The target is a coiled coil domain-containing protein from Cyanophyceae, the cyanobacteria. Its site is a largely helical surface of nonpolar side chains bordered by charged ones. The starting design is a 63-residue minibinder that lays two helices against it.

Target sequence: MSDRLTYQGEMETKLQQLGAQLDQLKAKADQAGEDVKADIEAKIEALKTKRDEITQQLAALKEAGDDAWESLKAGFQSAWDELSKAFEEAASKFKGE

Starting binder sequence: MSSKTRAKLKALYFLLASLIDDLIELIEDSGDSDPEIIERIREAFRELDEAFKEAIEEEDERS

All structures and outcomes here are computed predictions, and none is measured. Each variant is made from the working design, the best so far, and compared with it.

## Variant 1: L9M

Leu9, in the binder's first helix, rests against target Leu61. Does L9M hurt binding?

Prediction: No, modelled binding is essentially unchanged. Met9 keeps Leu61 and reaches target Leu72, while binder Ala44 loses target Ala79. Either nonpolar side chain seems to serve, and Leu9 stays.

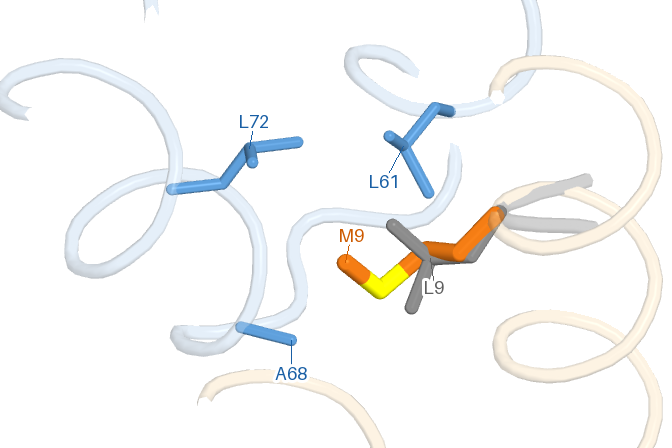
L9M beside target Leu61, Ala68 and Leu72, with the old side chain gray, the new one orange and target residues blue. Only one of the repeated predictions is pictured each time, with dashes for its possible hydrogen bonds; the discussion ignores those that don't recur across predictions.

## Variant 2: L19V

Midway along the first helix, binder Leu19 sits among target Leu47, Lys50, Ile54 and Trp80. Does the L19V variant gain or lose affinity?

Prediction: It loses predicted affinity and is set aside. No reliable bound arrangement emerges, but valine may be too short to fill this space.

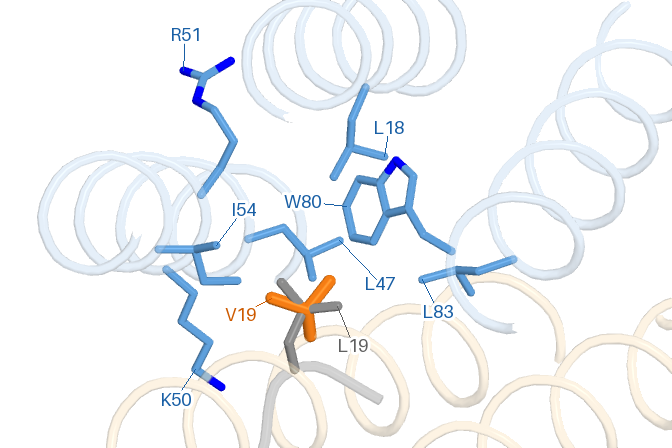
L19V among target Leu47, Lys50, Ile54 and Trp80.

## Variant 3: L19V/I37V

The same change at Leu19 is paired with one at Ile37, in the binder's second helix, which touches target Ala86, Glu89 and Ala90. Does L19V/I37V sacrifice binding strength?

Prediction: Yes, computed strength is sacrificed, and neither change is kept. The binder's placement is uncertain. Both changes trim nonpolar bulk, but L19V already hurts alone, so the effect of I37V is unknown.

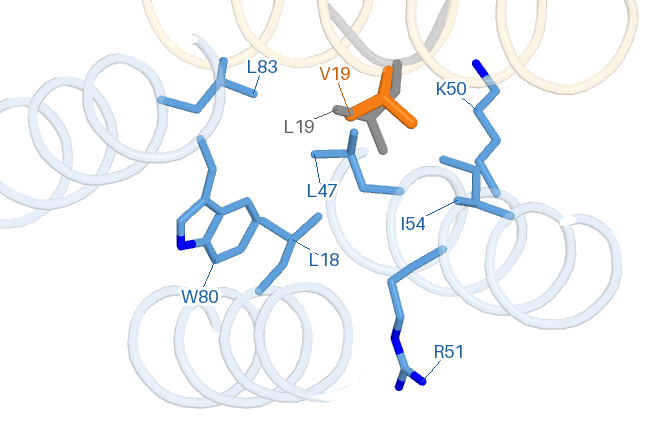
The L19V change of this pair, near target Leu47, Ile54 and Trp80.

## Variant 4: R40H

Binder Arg40, in the second helix, touches target Ala86 and forms a salt bridge with Glu89, though it lies near the like-charged Lys85. Does R40H hurt binding?

Prediction: Yes, it hurts modelled binding, so Arg40 stays. The new contacts cannot be trusted, but histidine, shorter and mostly neutral, probably cannot sustain the salt bridge.

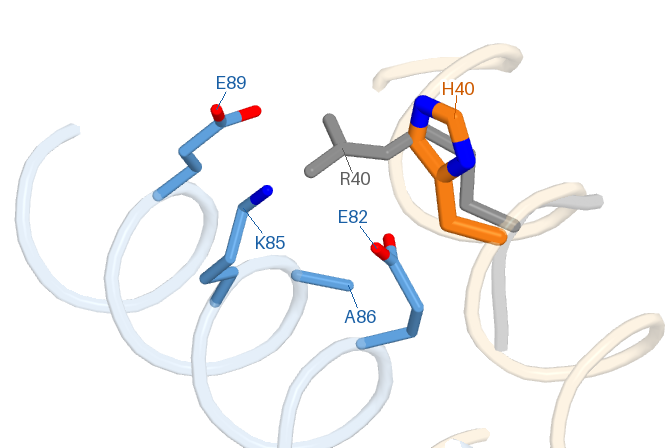
R40H, laid onto the earlier design's pose, near target Lys85, Ala86 and Glu89.

## Variant 5: L23I/R40K

Binder Leu23, in the first helix, meets target Leu47, Leu83 and Phe87, while binder Arg40 pairs with target Glu89. Does L23I/R40K gain or lose affinity?

Prediction: It loses computed affinity and is dropped, with no dependable structure to inspect. Isoleucine branches closer to the backbone and lysine has less reach than arginine, so either could spoil the fit.

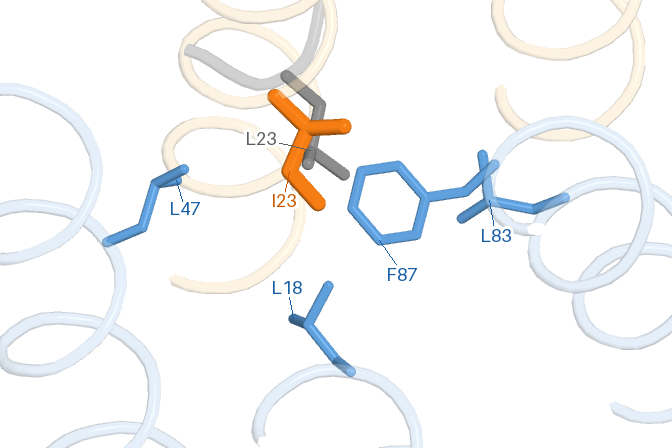
L23I among target Leu18, Leu47, Leu83 and Phe87.

## Variant 6: D22L

Asp22, in the binder's first helix, touches target Leu47 and forms a salt bridge with Lys50. Does D22L sacrifice binding strength?

Prediction: No, predicted strength is about preserved, and the working design keeps Asp22. Leu22 lies against target Ala46 and Leu47, but the salt bridge disappears, as does binder Ser18's hydrogen bond to Lys50. Added packing may offset the lost polar contacts.

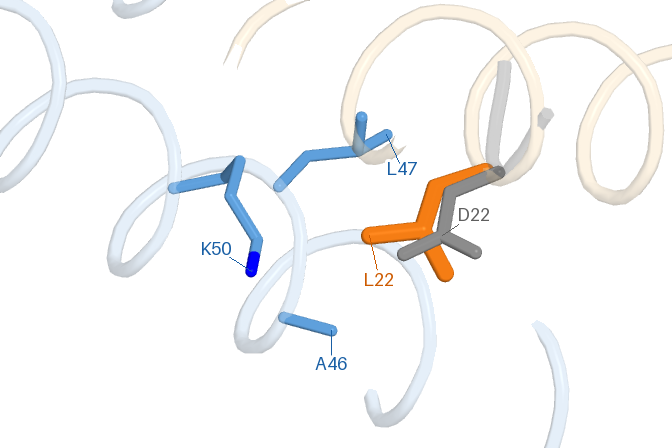
D22L beside target Ala46, Leu47 and Lys50.

## Variant 7: D32L

Asp32, in the loop between the binder's helices, only grazes target Lys93 and Lys95. Does D32L hurt binding?

Prediction: No, it helps modelled binding and joins the working design. Leu32 settles against target Ala90 and Phe94, and gains elsewhere include binder Ser30 meeting target Ile40. Leucine probably covers a nonpolar patch that suits a charged aspartate poorly.

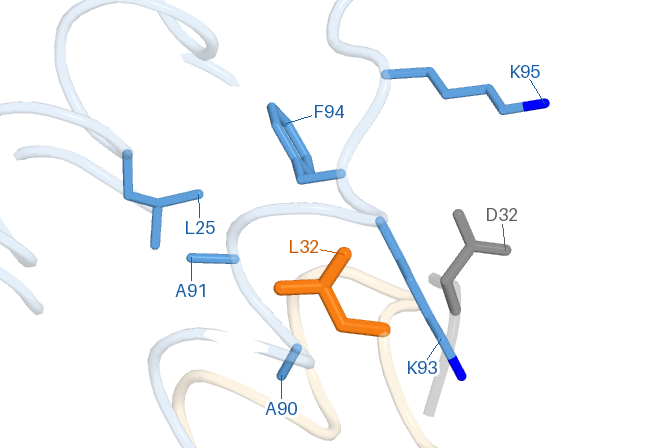
D32L near target Ala90, Lys93, Phe94 and Lys95.

## Variant 8: A55L

Ala55, late in the binder's second helix, touches target Leu72. Does the A55L variant gain or lose affinity?

Prediction: It loses predicted affinity, so Ala55 stays. The bound geometry is unresolved, though there may be room here only for a small side chain.

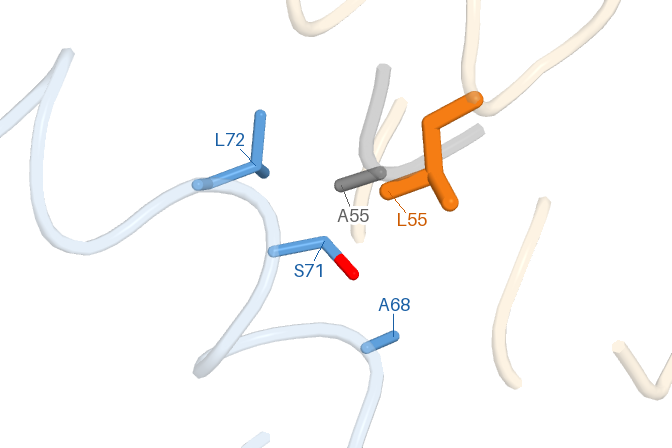
A55L beside target Ala68, Ser71 and Leu72.

## Variant 9: L19I/R40Q

Binder Leu19 now contacts target Leu18, Lys50, Arg51 and Ile54, and binder Arg40 still pairs with target Glu89. Does L19I/R40Q sacrifice binding strength?

Prediction: Yes, computed strength falls sharply, and the pair is discarded. No credible complex emerges. Glutamine lacks the charge for a salt bridge and isoleucine may fit poorly, but their effects cannot be separated.

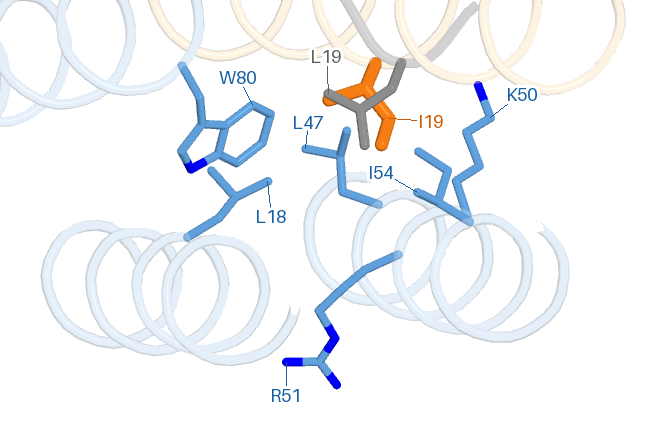
L19I among target Leu18, Lys50, Arg51 and Ile54.

## Variant 10: L16F/R40L/A44Y/A55R

In the binder's first helix, Leu16 touches target Ile54, Phe76 and Trp80. In its second, Arg40 pairs with target Glu89, Ala44 meets target Glu82 and Leu83, and Ala55 meets target Leu72. Does L16F/R40L/A44Y/A55R hurt binding?

Prediction: Yes, it badly hurts modelled binding, and nothing is kept. The binder cannot be placed reliably. Crowding by three larger side chains and loss of the salt bridge are both plausible causes.

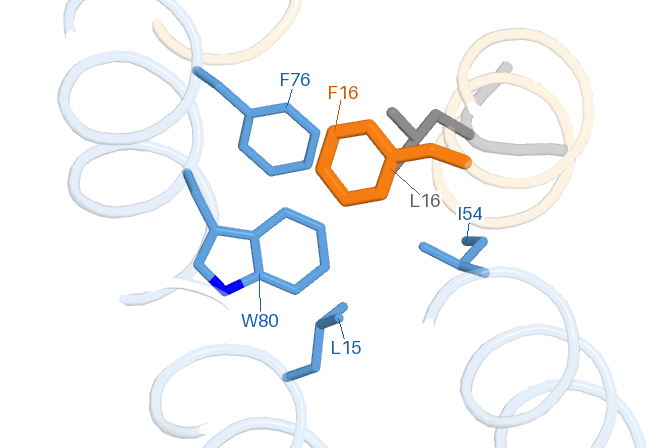
L16F, laid onto the earlier design's pose, near target Ile54, Phe76 and Trp80.

## Variant 11: K8E/A55H

Binder Lys8, early in the first helix, lies along target Ala60, Leu61 and Ala64, and binder Ala55 touches target Leu72. Does K8E/A55H gain or lose affinity?

Prediction: It loses a great deal of predicted affinity and is dropped. Without a trustworthy structure the cause is open: glutamate reverses the charge and offers less nonpolar length, while histidine may crowd position 55.

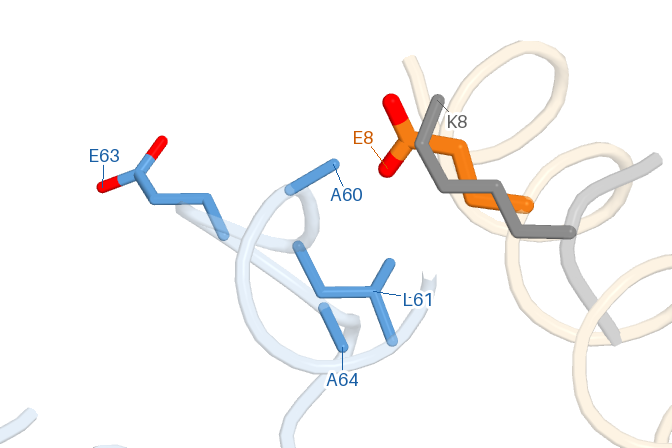
K8E near target Ala60, Leu61, Glu63 and Ala64.

## Variant 12: S30M

Ser30, at the end of the binder's first helix, touches target Ile40 and Phe94. Does S30M sacrifice binding strength?

Prediction: No, computed strength improves greatly, and the change is carried forward. Met30 keeps those neighbours and reaches target Leu25, while binder Leu32 adds target Lys93. A long, flexible, nonpolar side chain likely fills this hydrophobic corner better than small, polar serine.

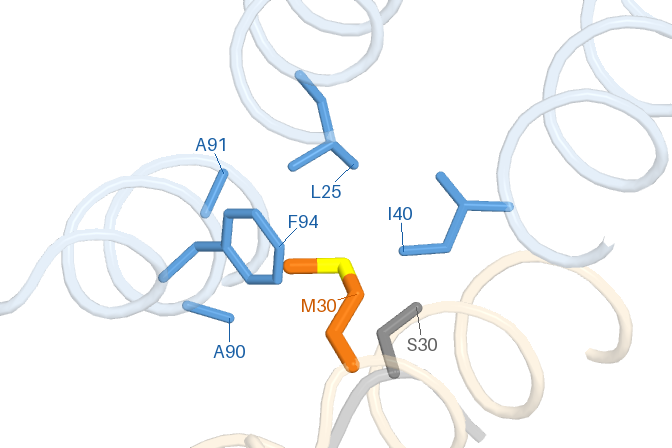
S30M among target Leu25, Ile40 and Phe94.

## Variant 13: T5V/D22E/L23M/L48M

In the binder's first helix, Thr5 skims the target around Ala64, Asp22 pairs with target Lys50, and Leu23 meets target Leu47, Leu83 and Phe87. In its second, Leu48 touches target Phe76 and Ala79. Does T5V/D22E/L23M/L48M hurt binding?

Prediction: No, it helps modelled binding, and all four changes enter the working design. Val5 rests on target Ala64, Met23 adds target Leu18, and Met48 adds target Trp80. Glu22 touches target Ala46 and Leu47 but lacks the salt bridge. Broader nonpolar packing may explain the gain, though no single change can be credited.

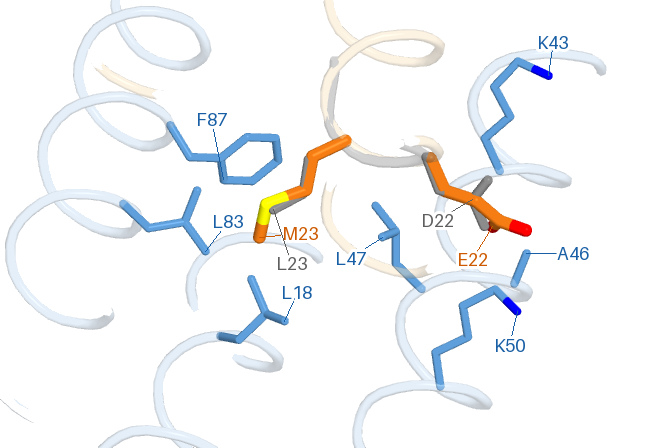
L23M and D22E near target Leu18, Ala46, Leu47, Lys50 and Phe87.

## Variant 14: L19I/D34H

Binder Leu19 now touches target Lys50, Ile54 and Trp80, and Asp34 in the binder's loop forms a salt bridge with target Lys93. Does L19I/D34H gain or lose affinity?

Prediction: It loses predicted affinity steeply and is discarded. Its contacts are uncertain. Histidine removes the negative charge facing Lys93, and isoleucine may fit poorly at position 19, though L19I is never tested alone.

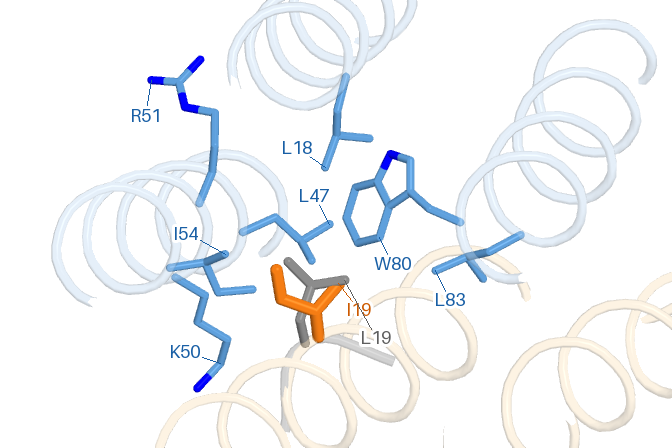
L19I among target Lys50, Ile54 and Trp80.

## Variant 15: A11R/L16S

In the binder's first helix, Ala11 touches target Gln57, and Leu16 meets target Ile54, Phe76 and Trp80. Does A11R/L16S sacrifice binding strength?

Prediction: No, computed strength improves, and both changes are kept. Arg11 hydrogen-bonds to Gln57, which also gains a backbone hydrogen bond with binder Lys8. Ser16 scarcely reaches Ile54 and Phe76. The new bonds may outweigh the lost packing, but the contacts reveal no benefit from serine itself.

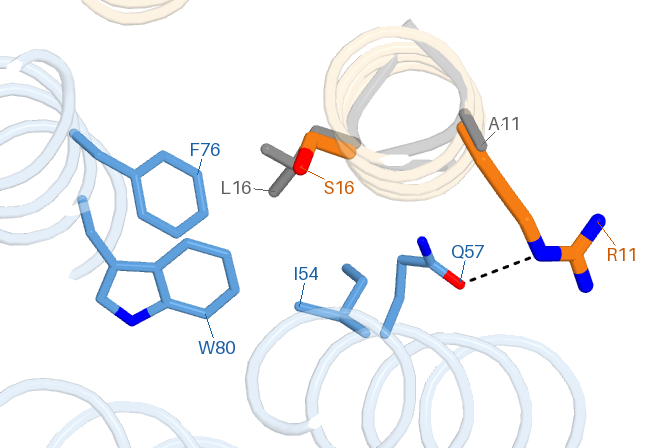
L16S and A11R near target Ile54, Gln57, Phe76 and Trp80.

## Variant 16: M48E

Met48, in the binder's second helix, lies against target Phe76 and Ala79. Does M48E hurt binding?

Prediction: Yes, it severely hurts modelled binding, so Met48 stays. Glu48 touches target Gly75 and Phe76, probably at the cost of placing a charge on nonpolar surface. Contacts near the binder's N-terminus also shift, and its Lys8 loses the backbone hydrogen bond with target Gln57.

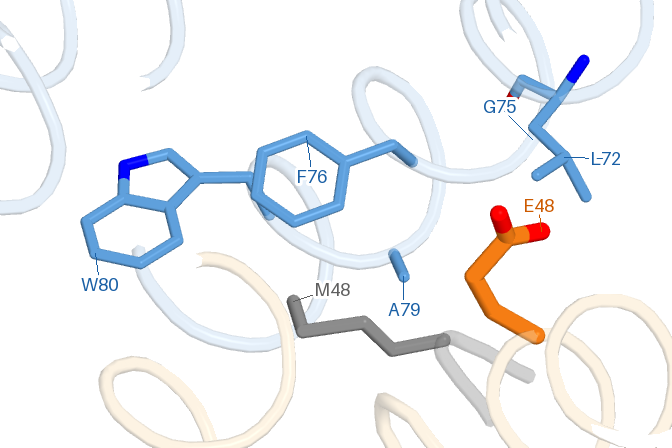
M48E near target Gly75, Phe76, Ala79 and Trp80.

## What this target wants

The best design overall is variant 15, which carries T5V/A11R/L16S/D22E/L23M/S30M/D32L/L48M and is predicted to bind far better than the start.

Final binder sequence: MSSKVRAKLKRLYFLSASLIDEMIELIEDMGLSDPEIIERIREAFREMDEAFKEAIEEEDERS

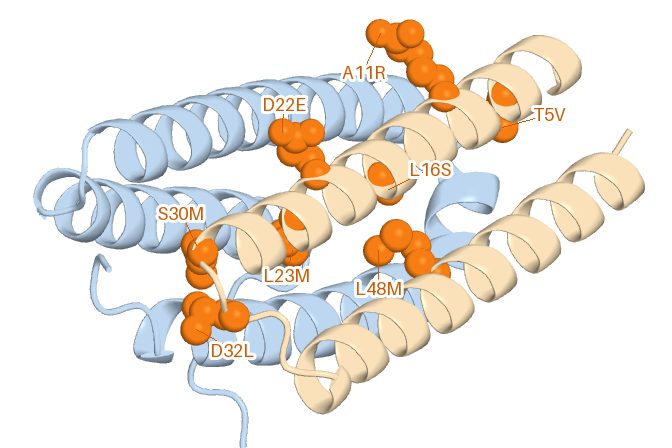
The whole final complex, with the target pale blue, the binder pale orange and side chains that differ from the start as orange spheres.

The predictions favor substantial nonpolar side chains where the binder's first helix turns into the loop. Met30 and Leu32, both against target Phe94, are the only changes shown to help on their own. Along the helices, the predictions favor leucine at binder position 19, near target Ile54 and Trp80, and nonpolar residues such as methionine at 23 and 48, facing target Phe87 and Phe76 respectively.

Around this core, the favored design has polar partners: binder Arg40 for target Glu89 and, on evidence only from combined changes, binder Asp34 for target Lys93 and binder Arg11 for target Gln57. Binder positions 9 and 22 appear more forgiving.

The predictions argue against valine at 19, histidine at 40, glutamate at 48 and bulk at 55. Isoleucine at 19, other replacements for Arg40 and glutamate at 8 are also suspect, though they appear only alongside other changes.